The target is the energy transducer TonB from Flavobacteriaceae.

Target sequence: VIDEVPVFPGCENESDEEAKKKCMSSGIANFVNSNFKVKEMREFAEVGMNRVIVQFKIDSTGQVVNAEARARSPELEAEAIRVVNALPKMEPGKQRGKEVGVMYSLPIVFQVGE

Starting antibody Fv, with heavy (H:) and light (L:) chains each numbered sequentially: VH: QVQLQQSGPGLVKPSGTLSLTCAVSGASIVDLVVLSWVRQSPGRGLEWIGGIQINEGASYSPSLKSRVTMSVDQPKNQFSLHLTSVTAADTAVYYCARIQLELEYWGQGTLVTVSS VL: DIQLTQSPSSLSVSVGDRVTITCRASQAIYEFLAWYQQKPGKAPKLLLYAASTLQSGVPSRFSGSGSGTDFTLTISSLQPEDFATYYCQHQNGYGFFGGGTKVEIK

Predicted complex (target, then binder):
Amino acid sequence: VIDEVPVFPGCENESDEEAKKKCMSSGIANFVNSNFKVKEMREFAEVGMNRVIVQFKIDSTGQVVNAEARARSPELEAEAIRVVNALPKMEPGKQRGKEVGVMYSLPIVFQVGE
Amino acid sequence: QVQLQQSGPGLVKPSGTLSLTCAVSGASIVDLVVLSWVRQSPGRGLEWIGGIQINEGASYSPSLKSRVTMSVDQPKNQFSLHLTSVTAADTAVYYCARIQLELEYWGQGTLVTVSS
Amino acid sequence: DIQLTQSPSSLSVSVGDRVTITCRASQAIYEFLAWYQQKPGKAPKLLLYAASTLQSGVPSRFSGSGSGTDFTLTISSLQPEDFATYYCQHQNGYGFFGGGTKVEIK
Repeated sequence: VIDEVPVFPGCENESDEEAKKKCMSSGIANFVNSNFKVKEMREFAEVGMNRVIVQFKIDSTGQVVNAEARARSPELEAEAIRVVNALPKMEPGKQRGKEVGVMYSLPIVFQVGE
Repeated sequence: QVQLQQSGPGLVKPSGTLSLTCAVSGASIVDLVVLSWVRQSPGRGLEWIGGIQINEGASYSPSLKSRVTMSVDQPKNQFSLHLTSVTAADTAVYYCARIQLELEYWGQGTLVTVSS
Repeated sequence: DIQLTQSPSSLSVSVGDRVTITCRASQAIYEFLAWYQQKPGKAPKLLLYAASTLQSGVPSRFSGSGSGTDFTLTISSLQPEDFATYYCQHQNGYGFFGGGTKVEIK
């Protein structure tokens, strides 16, 4: 359990750690949703709802490393990895005042219309 | 805080059109999010109706595809469900939902009864 | 189309019991399965996604396992607030739900 969550750019002035966590989760979600190239991925996806499960580490310097993804196609996995690797540098998480790496796992969700 | 507020008539005549609207507050629907409708017949299970994402289009349950449309009204921050040619089998509680990463936000539910 | 078959359709159990609910998919869906809880008069609540990932705010007595076609939801020690109906859902394509499992007080 970490004492301080990573801080996403723009979340520095949130009132407490819970607010910073929500701000970071929203910031990551919005970045991913804005940068995932759904139109280019359509041919590698199925009609309807699609998910890519991506996991990565925010290391002790605040950089994203070790991204891995699982999806129905390798093209979807590669796109998810590209997007999370493009996340901005964050302030690292801390435990007992020391910068530590933090693991994240999230689903990228998108719709392919008929 | 994101909230979904449903509106629309609770009574629809057979062969008519069921129309429901879901207003989103606390977030903009122009973000890349999936908007969906789910229904539940009395005493029965959940049924996914369809989903829509702005600029990516909609998909509908195959069993309802011929009778259903969904639309987004960006200026009003609302999305809507239209189901035509209704019968008593369409009597159900209807829920709208918003998915950004997972299905996170639900409307309050609307009981729609199809009866003469 | 993918069909999801839940079993059992209902359970009569006591507080403190270990509860196991299964969901079987007609085709491989890998880990793309969600579990929902629904109480009467309320919208469903997401418990787990990606078969085994616990949603934020959900008590740790809930767990999920499985991949491919066979999936299990487990409540390690049933609490009074856990009496509800539980649904599995395929998370991709058309989002089909299982038939539900009603967990009732014995």

All structures and binding outcomes described here are computed predictions, not measurements.

## Trial 1

L:N92→Q, in CDR-L3, outperforms the starting design in silico by a wide margin and becomes the current lead. Like asparagine, the longer glutamine rests against target N50 and hydrogen bonds to the R51 backbone. Elsewhere, H:Q53 gains contact with target F110, but these small differences do not explain so large a gain.

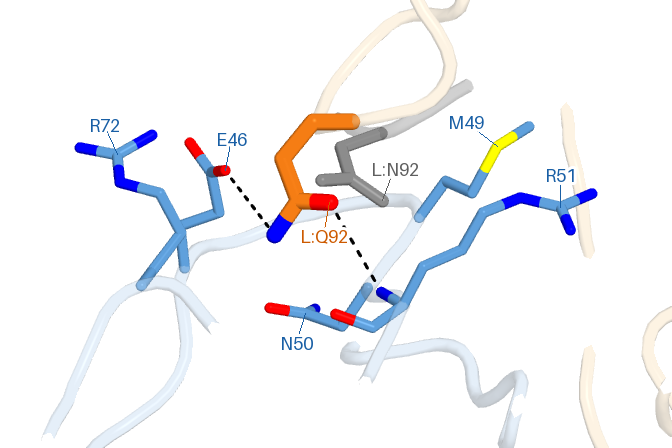
L:N92→Q near target N50 and R51, with the old side chain in gray, the new in orange and target residues in blue. Here and below, any dashes link polar atoms that lie close in one sampled model; some don't hold up in repeat predictions, and the text doesn't count them.

## Trial 2

H:S59→L, in CDR-H2, markedly underperforms the current lead in silico. Leucine reaches target G48 but cannot reproduce serine's hydrogen bond to Q111. Although H:G57 now bonds to Q111, H:A58 loses its backbone bond to E114 and H:V34 loses contact with V109 and Q111. A small polar residue seems better suited here.

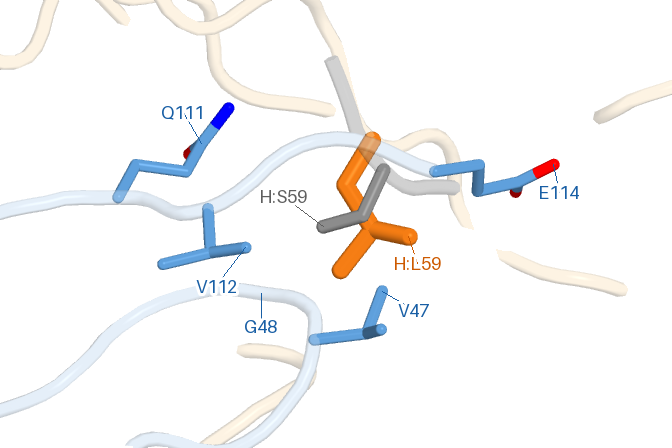
H:S59→L beside target G48, Q111 and E114.

## Trial 3

Together, H:L32→G/H:N55→G/H:Q100→L/H:L103→F outperform the current lead in silico, and all four are carried forward. In CDR-H3, H:F103 lies against target helix residues S25, S26 and A29, where leucine had no stable contact, and H:L100 meets N33, whereas glutamine met A29. H:G32 gives up leucine's packing against V32, N33, F36 and V38, while H:G55 only grazes K39. Broader coverage of the helix may help, but no single change can be credited.

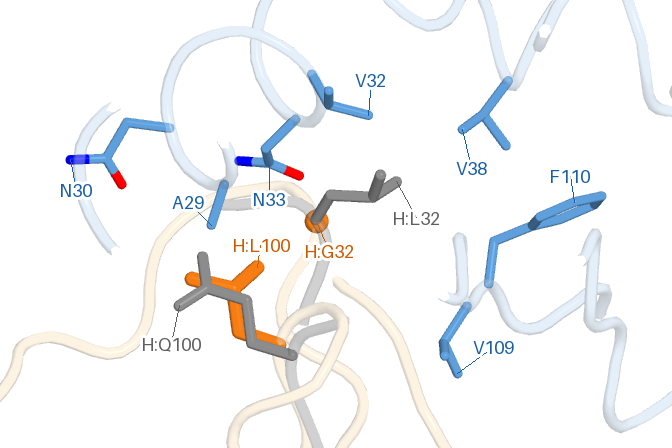
H:L32→G/H:Q100→L near target A29, V32, N33 and V38.

## Trial 4

With H:F103→H/L:H90→F/L:G93→F/L:Y94→D, the design underperforms heavily in silico. Histidine holds the target helix only loosely, L:F90 makes no lasting contact, and L:D94 merely brushes G48. L:F93 adds packing against E46 and R72, but the binding pose moves and H:V34 loses target V109, F110 and Q111. The cost cannot be divided among the changes.

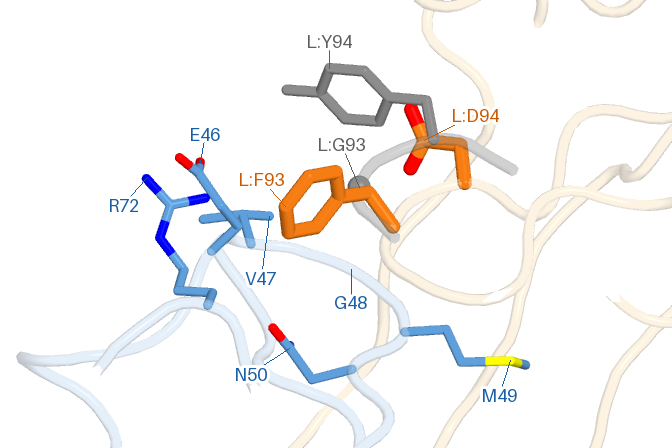
L:G93→F/L:Y94→D near target E46, G48, M49 and R72.

## Trial 5

H:G32→Q, in CDR-H1, underperforms the current lead in silico. Glutamine packs against target N33, which glycine only skimmed, but H:L101 loses target V32 and H:F103 loses A29. The added side chain may keep CDR-H3 from settling on the helix.

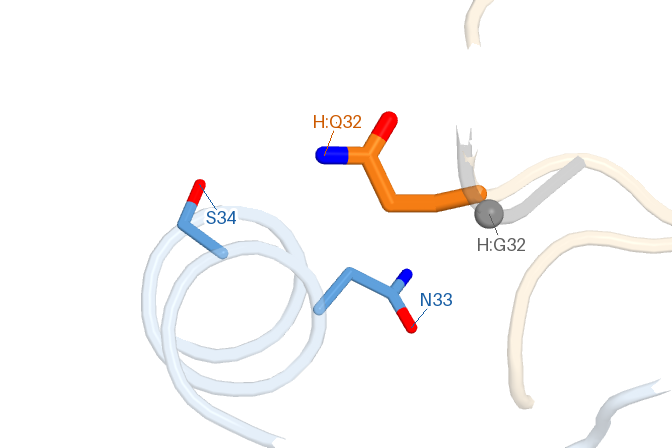
H:G32→Q beside target N33 and S34.

## Trial 6

The H:F103→Y variant also underperforms in silico. Phenylalanine's close fit against target S25, S26 and A29 dwindles to marginal contact with the two serines, and H:L101 loses N33. The extra hydroxyl finds no hydrogen-bond partner on the target and probably unseats the ring.

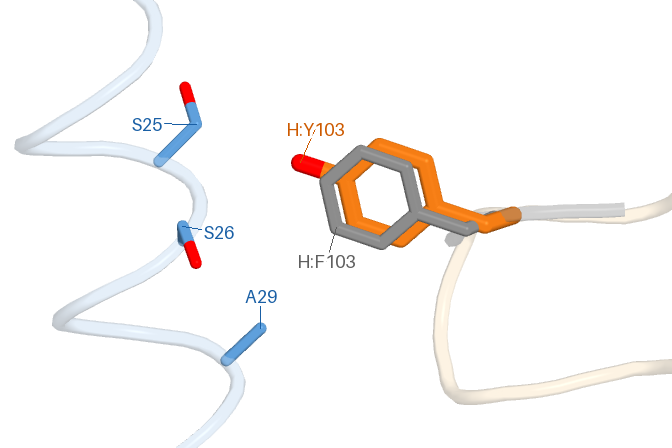
H:F103→Y facing target S25, S26 and A29.

## Trial 7

H:I99→K, in CDR-H3, underperforms in silico by a large margin. Isoleucine's nonpolar contact with target V109 gives way to a positive charge near R51, and neighboring CDR-H3 residues lose contacts with N33 and A29. Charge repulsion and lost packing are both plausible causes.

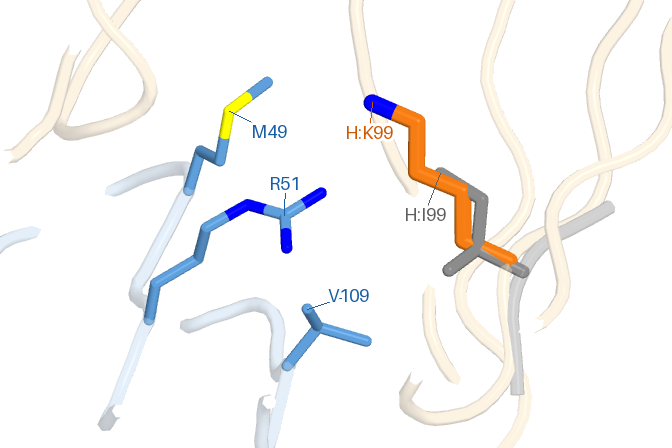
H:I99→K near target R51 and V109.

## Trial 8

In silico, L:G93→W severely underperforms the current lead. The backbone hydrogen bond to target M49 survives and tryptophan adds contact with E46, so the contacts do not account for the drop. Together with the phenylalanine in trial 4, this suggests that CDR-L3 needs glycine's small size or backbone freedom here.

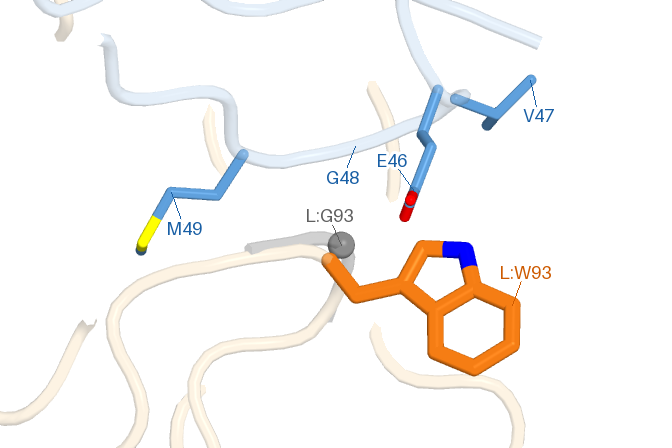
L:G93→W beside target E46 and M49.

## Trial 9

The combination H:S59→V/L:T53→G/L:Y94→I/L:G95→S underperforms in silico. Valine contacts target V47, G48, Q111 and G113 but, like leucine earlier, forfeits the side-chain hydrogen bond to Q111. The three light-chain positions have little target contact before or after. New hydrogen bonds to Q111 and E46 form elsewhere, while H:W48 and L:Q91 lose M49 and H:V34 loses Q111. Individual effects remain unresolved.

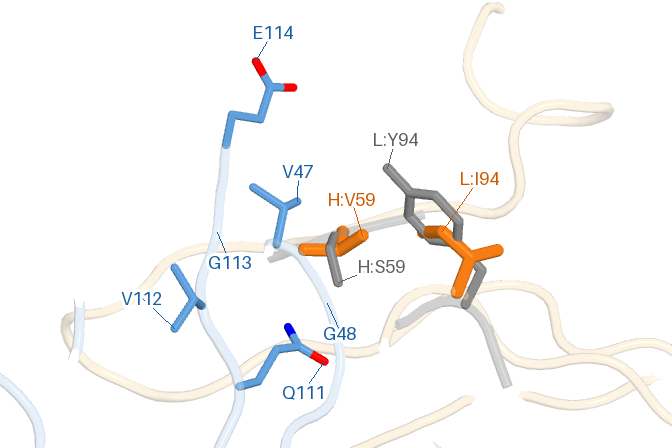
H:S59→V/L:Y94→I near target V47, G48, Q111 and G113.

## Trial 10

H:V34→M/H:G51→P/H:G57→R/H:F103→R strongly underperforms in silico. Methionine trades target F110 for M49, proline presses against Q111, and H:R57 hydrogen bonds to Q111 and E114. However, H:R103 replaces the ring's helix packing with a hydrogen bond to S26, and H:E56 loses both V38 and its backbone bond to G113. The new contacts apparently fail to offset these losses, though no one change is isolated.

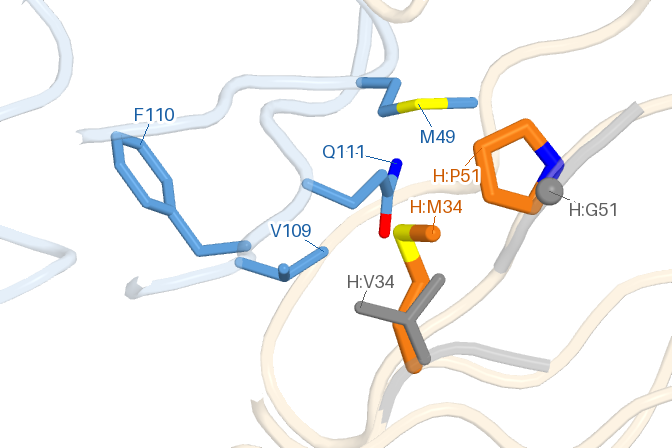
H:V34→M/H:G51→P near target M49, V109, F110 and Q111.

## Trial 11

H:I52→S, in CDR-H2, performs on a par with the current lead in silico and is not kept. Both residues make only glancing contact with target Q111, consistent with a side chain that contributes little to the interface.

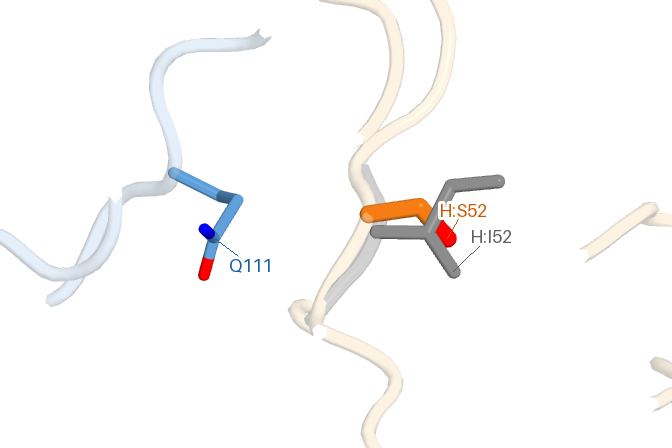
H:I52→S near target Q111.

## Trial 12

H:E56→T leaves performance in silico essentially unchanged, so glutamate stays. Threonine loses the salt bridge to target R42 but packs against that residue, keeps the V38 contact and the backbone bond to G113, and adds a hydrogen bond to the Q111 backbone. The charge pair therefore appears replaceable.

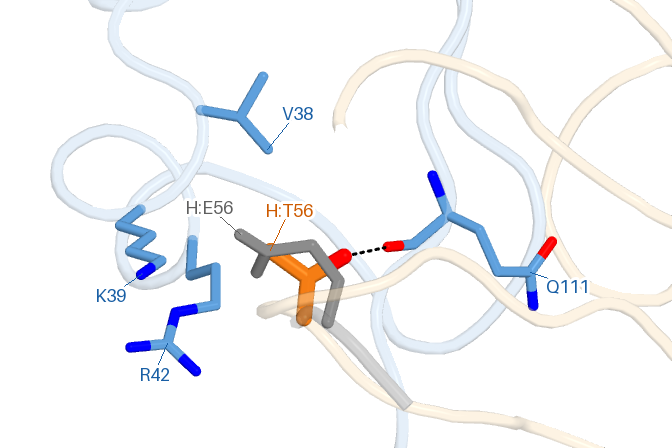
H:E56→T among target V38, R42 and Q111.

## Trial 13

H:L101→G, in CDR-H3, outperforms the current lead in silico and takes its place. Leucine's packing against target A29, V32, N33 and L106 is reduced to faint contact with N33, P107 and V109. Meanwhile, H:L100 gains N30 and L:F32 gains R72. Removing the side chain may let the loop and its neighbors seat more comfortably.

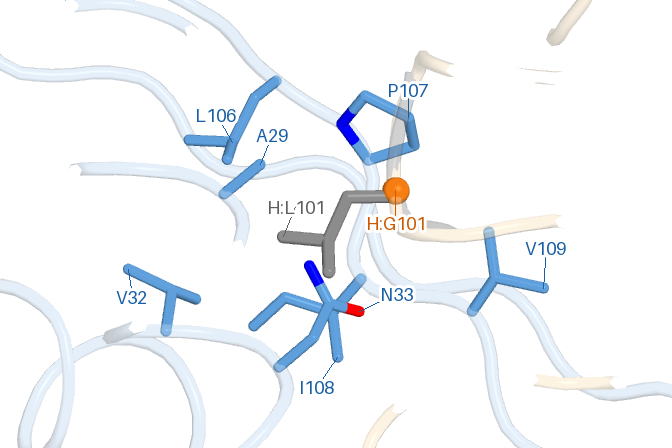
H:L101→G among target A29, V32, N33, L106 and P107.

## Trial 14

The framework change L:Y49→R roughly matches the current lead in silico and is not adopted. Arginine keeps tyrosine's contact with target P107 but loses I53. L:E31 and L:F32 pick up I53, with L:F32 leaving A71 and R72, so the contacts seem to be redistributed at little net cost.

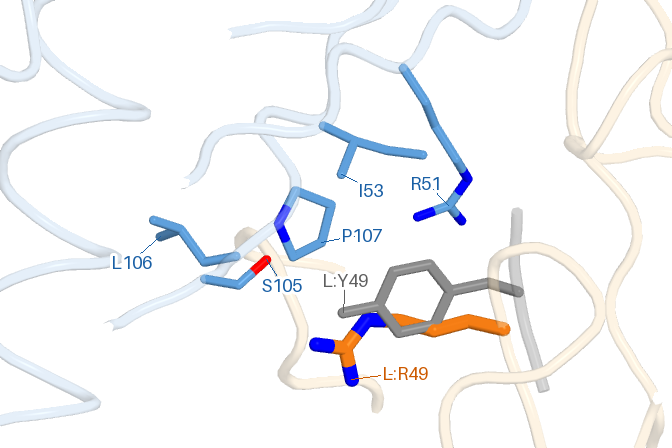
L:Y49→R near target I53 and P107.

## Trial 15

H:G32→L/H:G55→L/H:L100→F/L:A50→G underperforms drastically in silico. The complex can no longer be modelled reliably, so its contacts are unknown. In the current lead, H:G32 and H:L100 lie by target N33, the H:G55 backbone bonds to K39, and L:A50 rests on I53. Enlarging three heavy-chain residues at once may crowd the interface, but this is conjecture.

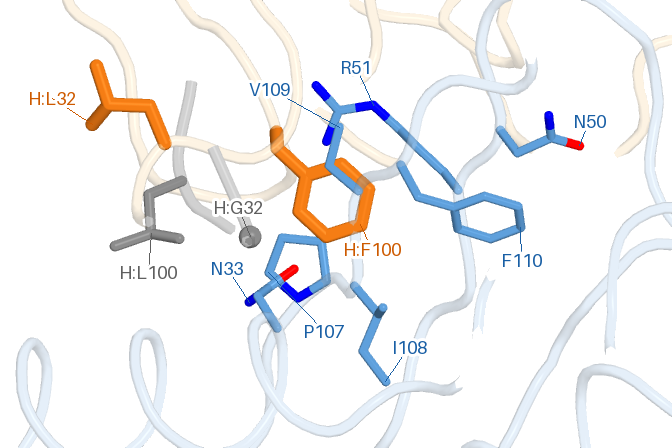
H:L100→F/H:G32→L overlaid on the current lead's pose, near target N33, P107 and V109.

## Trial 16

Relative to the current lead, H:G32→S/H:I52→V/H:F103→V/L:E31→S underperforms in silico. H:S32 gains packing against target N33 and S34, and H:V52 remains peripheral. H:V103 loses the helix contacts, while L:S31 exchanges a salt bridge with R70 for a hydrogen bond. Either loss could contribute, as could filling the space at H:G32.

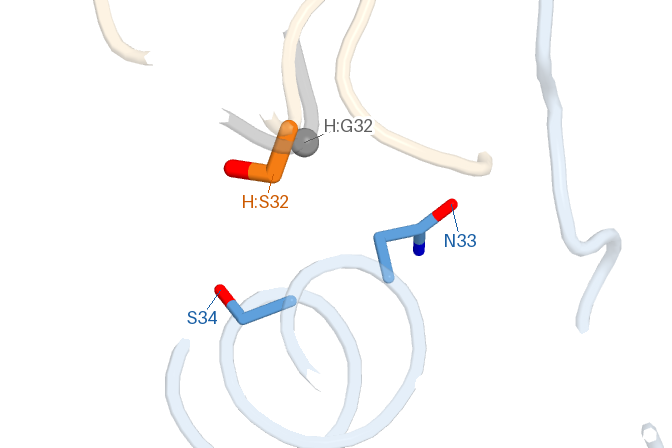
H:G32→S beside target N33 and S34.

## Resulting design

The best design comes from trial 13 and carries H:L32→G/H:N55→G/H:Q100→L/H:L101→G/H:L103→F/L:N92→Q. It far outperforms the starting design in silico, and its interface is predicted with confidence.

Final sequence: VH: QVQLQQSGPGLVKPSGTLSLTCAVSGASIVDGVVLSWVRQSPGRGLEWIGGIQIGEGASYSPSLKSRVTMSVDQPKNQFSLHLTSVTAADTAVYYCARILGEFEYWGQGTLVTVSS VL: DIQLTQSPSSLSVSVGDRVTITCRASQAIYEFLAWYQQKPGKAPKLLLYAASTLQSGVPSRFSGSGSGTDFTLTISSLQPEDFATYYCQHQQGYGFFGGGTKVEIK

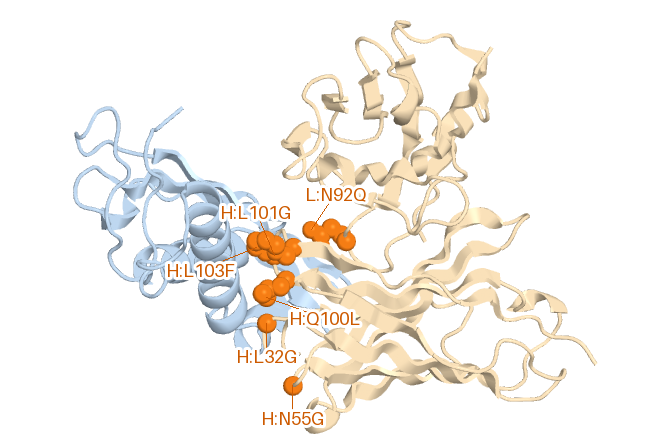
The final complex, with the target in pale blue, the binder in pale orange and side chains that differ from the start as orange spheres.

## What the predictions favor

On the target helix spanning S25 to N33, the predictions favor nonpolar side chains with room around them. Phenylalanine at H:103 covers S25, S26 and A29, and leucine at H:100 covers N30 and N33. Glycine is preferred at H:32 and H:101, even though larger residues make more direct contacts. Every replacement of H:F103 fares worse, although only tyrosine is tested alone.

Along the target's V109 to E114 segment, the modelled interface combines packing by H:V34 and H:I99 with hydrogen bonds from CDR-H2, including that of the small, polar H:S59 to Q111. Salt bridges link H:K65 to E114 and H:E56 to K39 and R42. H:56 nevertheless tolerates threonine, as H:52 does serine.

On the light-chain side, the predictions favor glutamine at L:92 against target N50 and glycine at L:93, whose backbone bonds to M49. L:Q91 and L:F32 engage R51, L:E31 pairs with R70, and either tyrosine or arginine at L:49 can cover P107.

The predictions argue against a positive charge at H:99 near target R51, aromatic bulk at L:93, and aliphatic replacements for H:S59. Added contacts alone are a poor guide, since several designs gain them while their predicted binding worsens.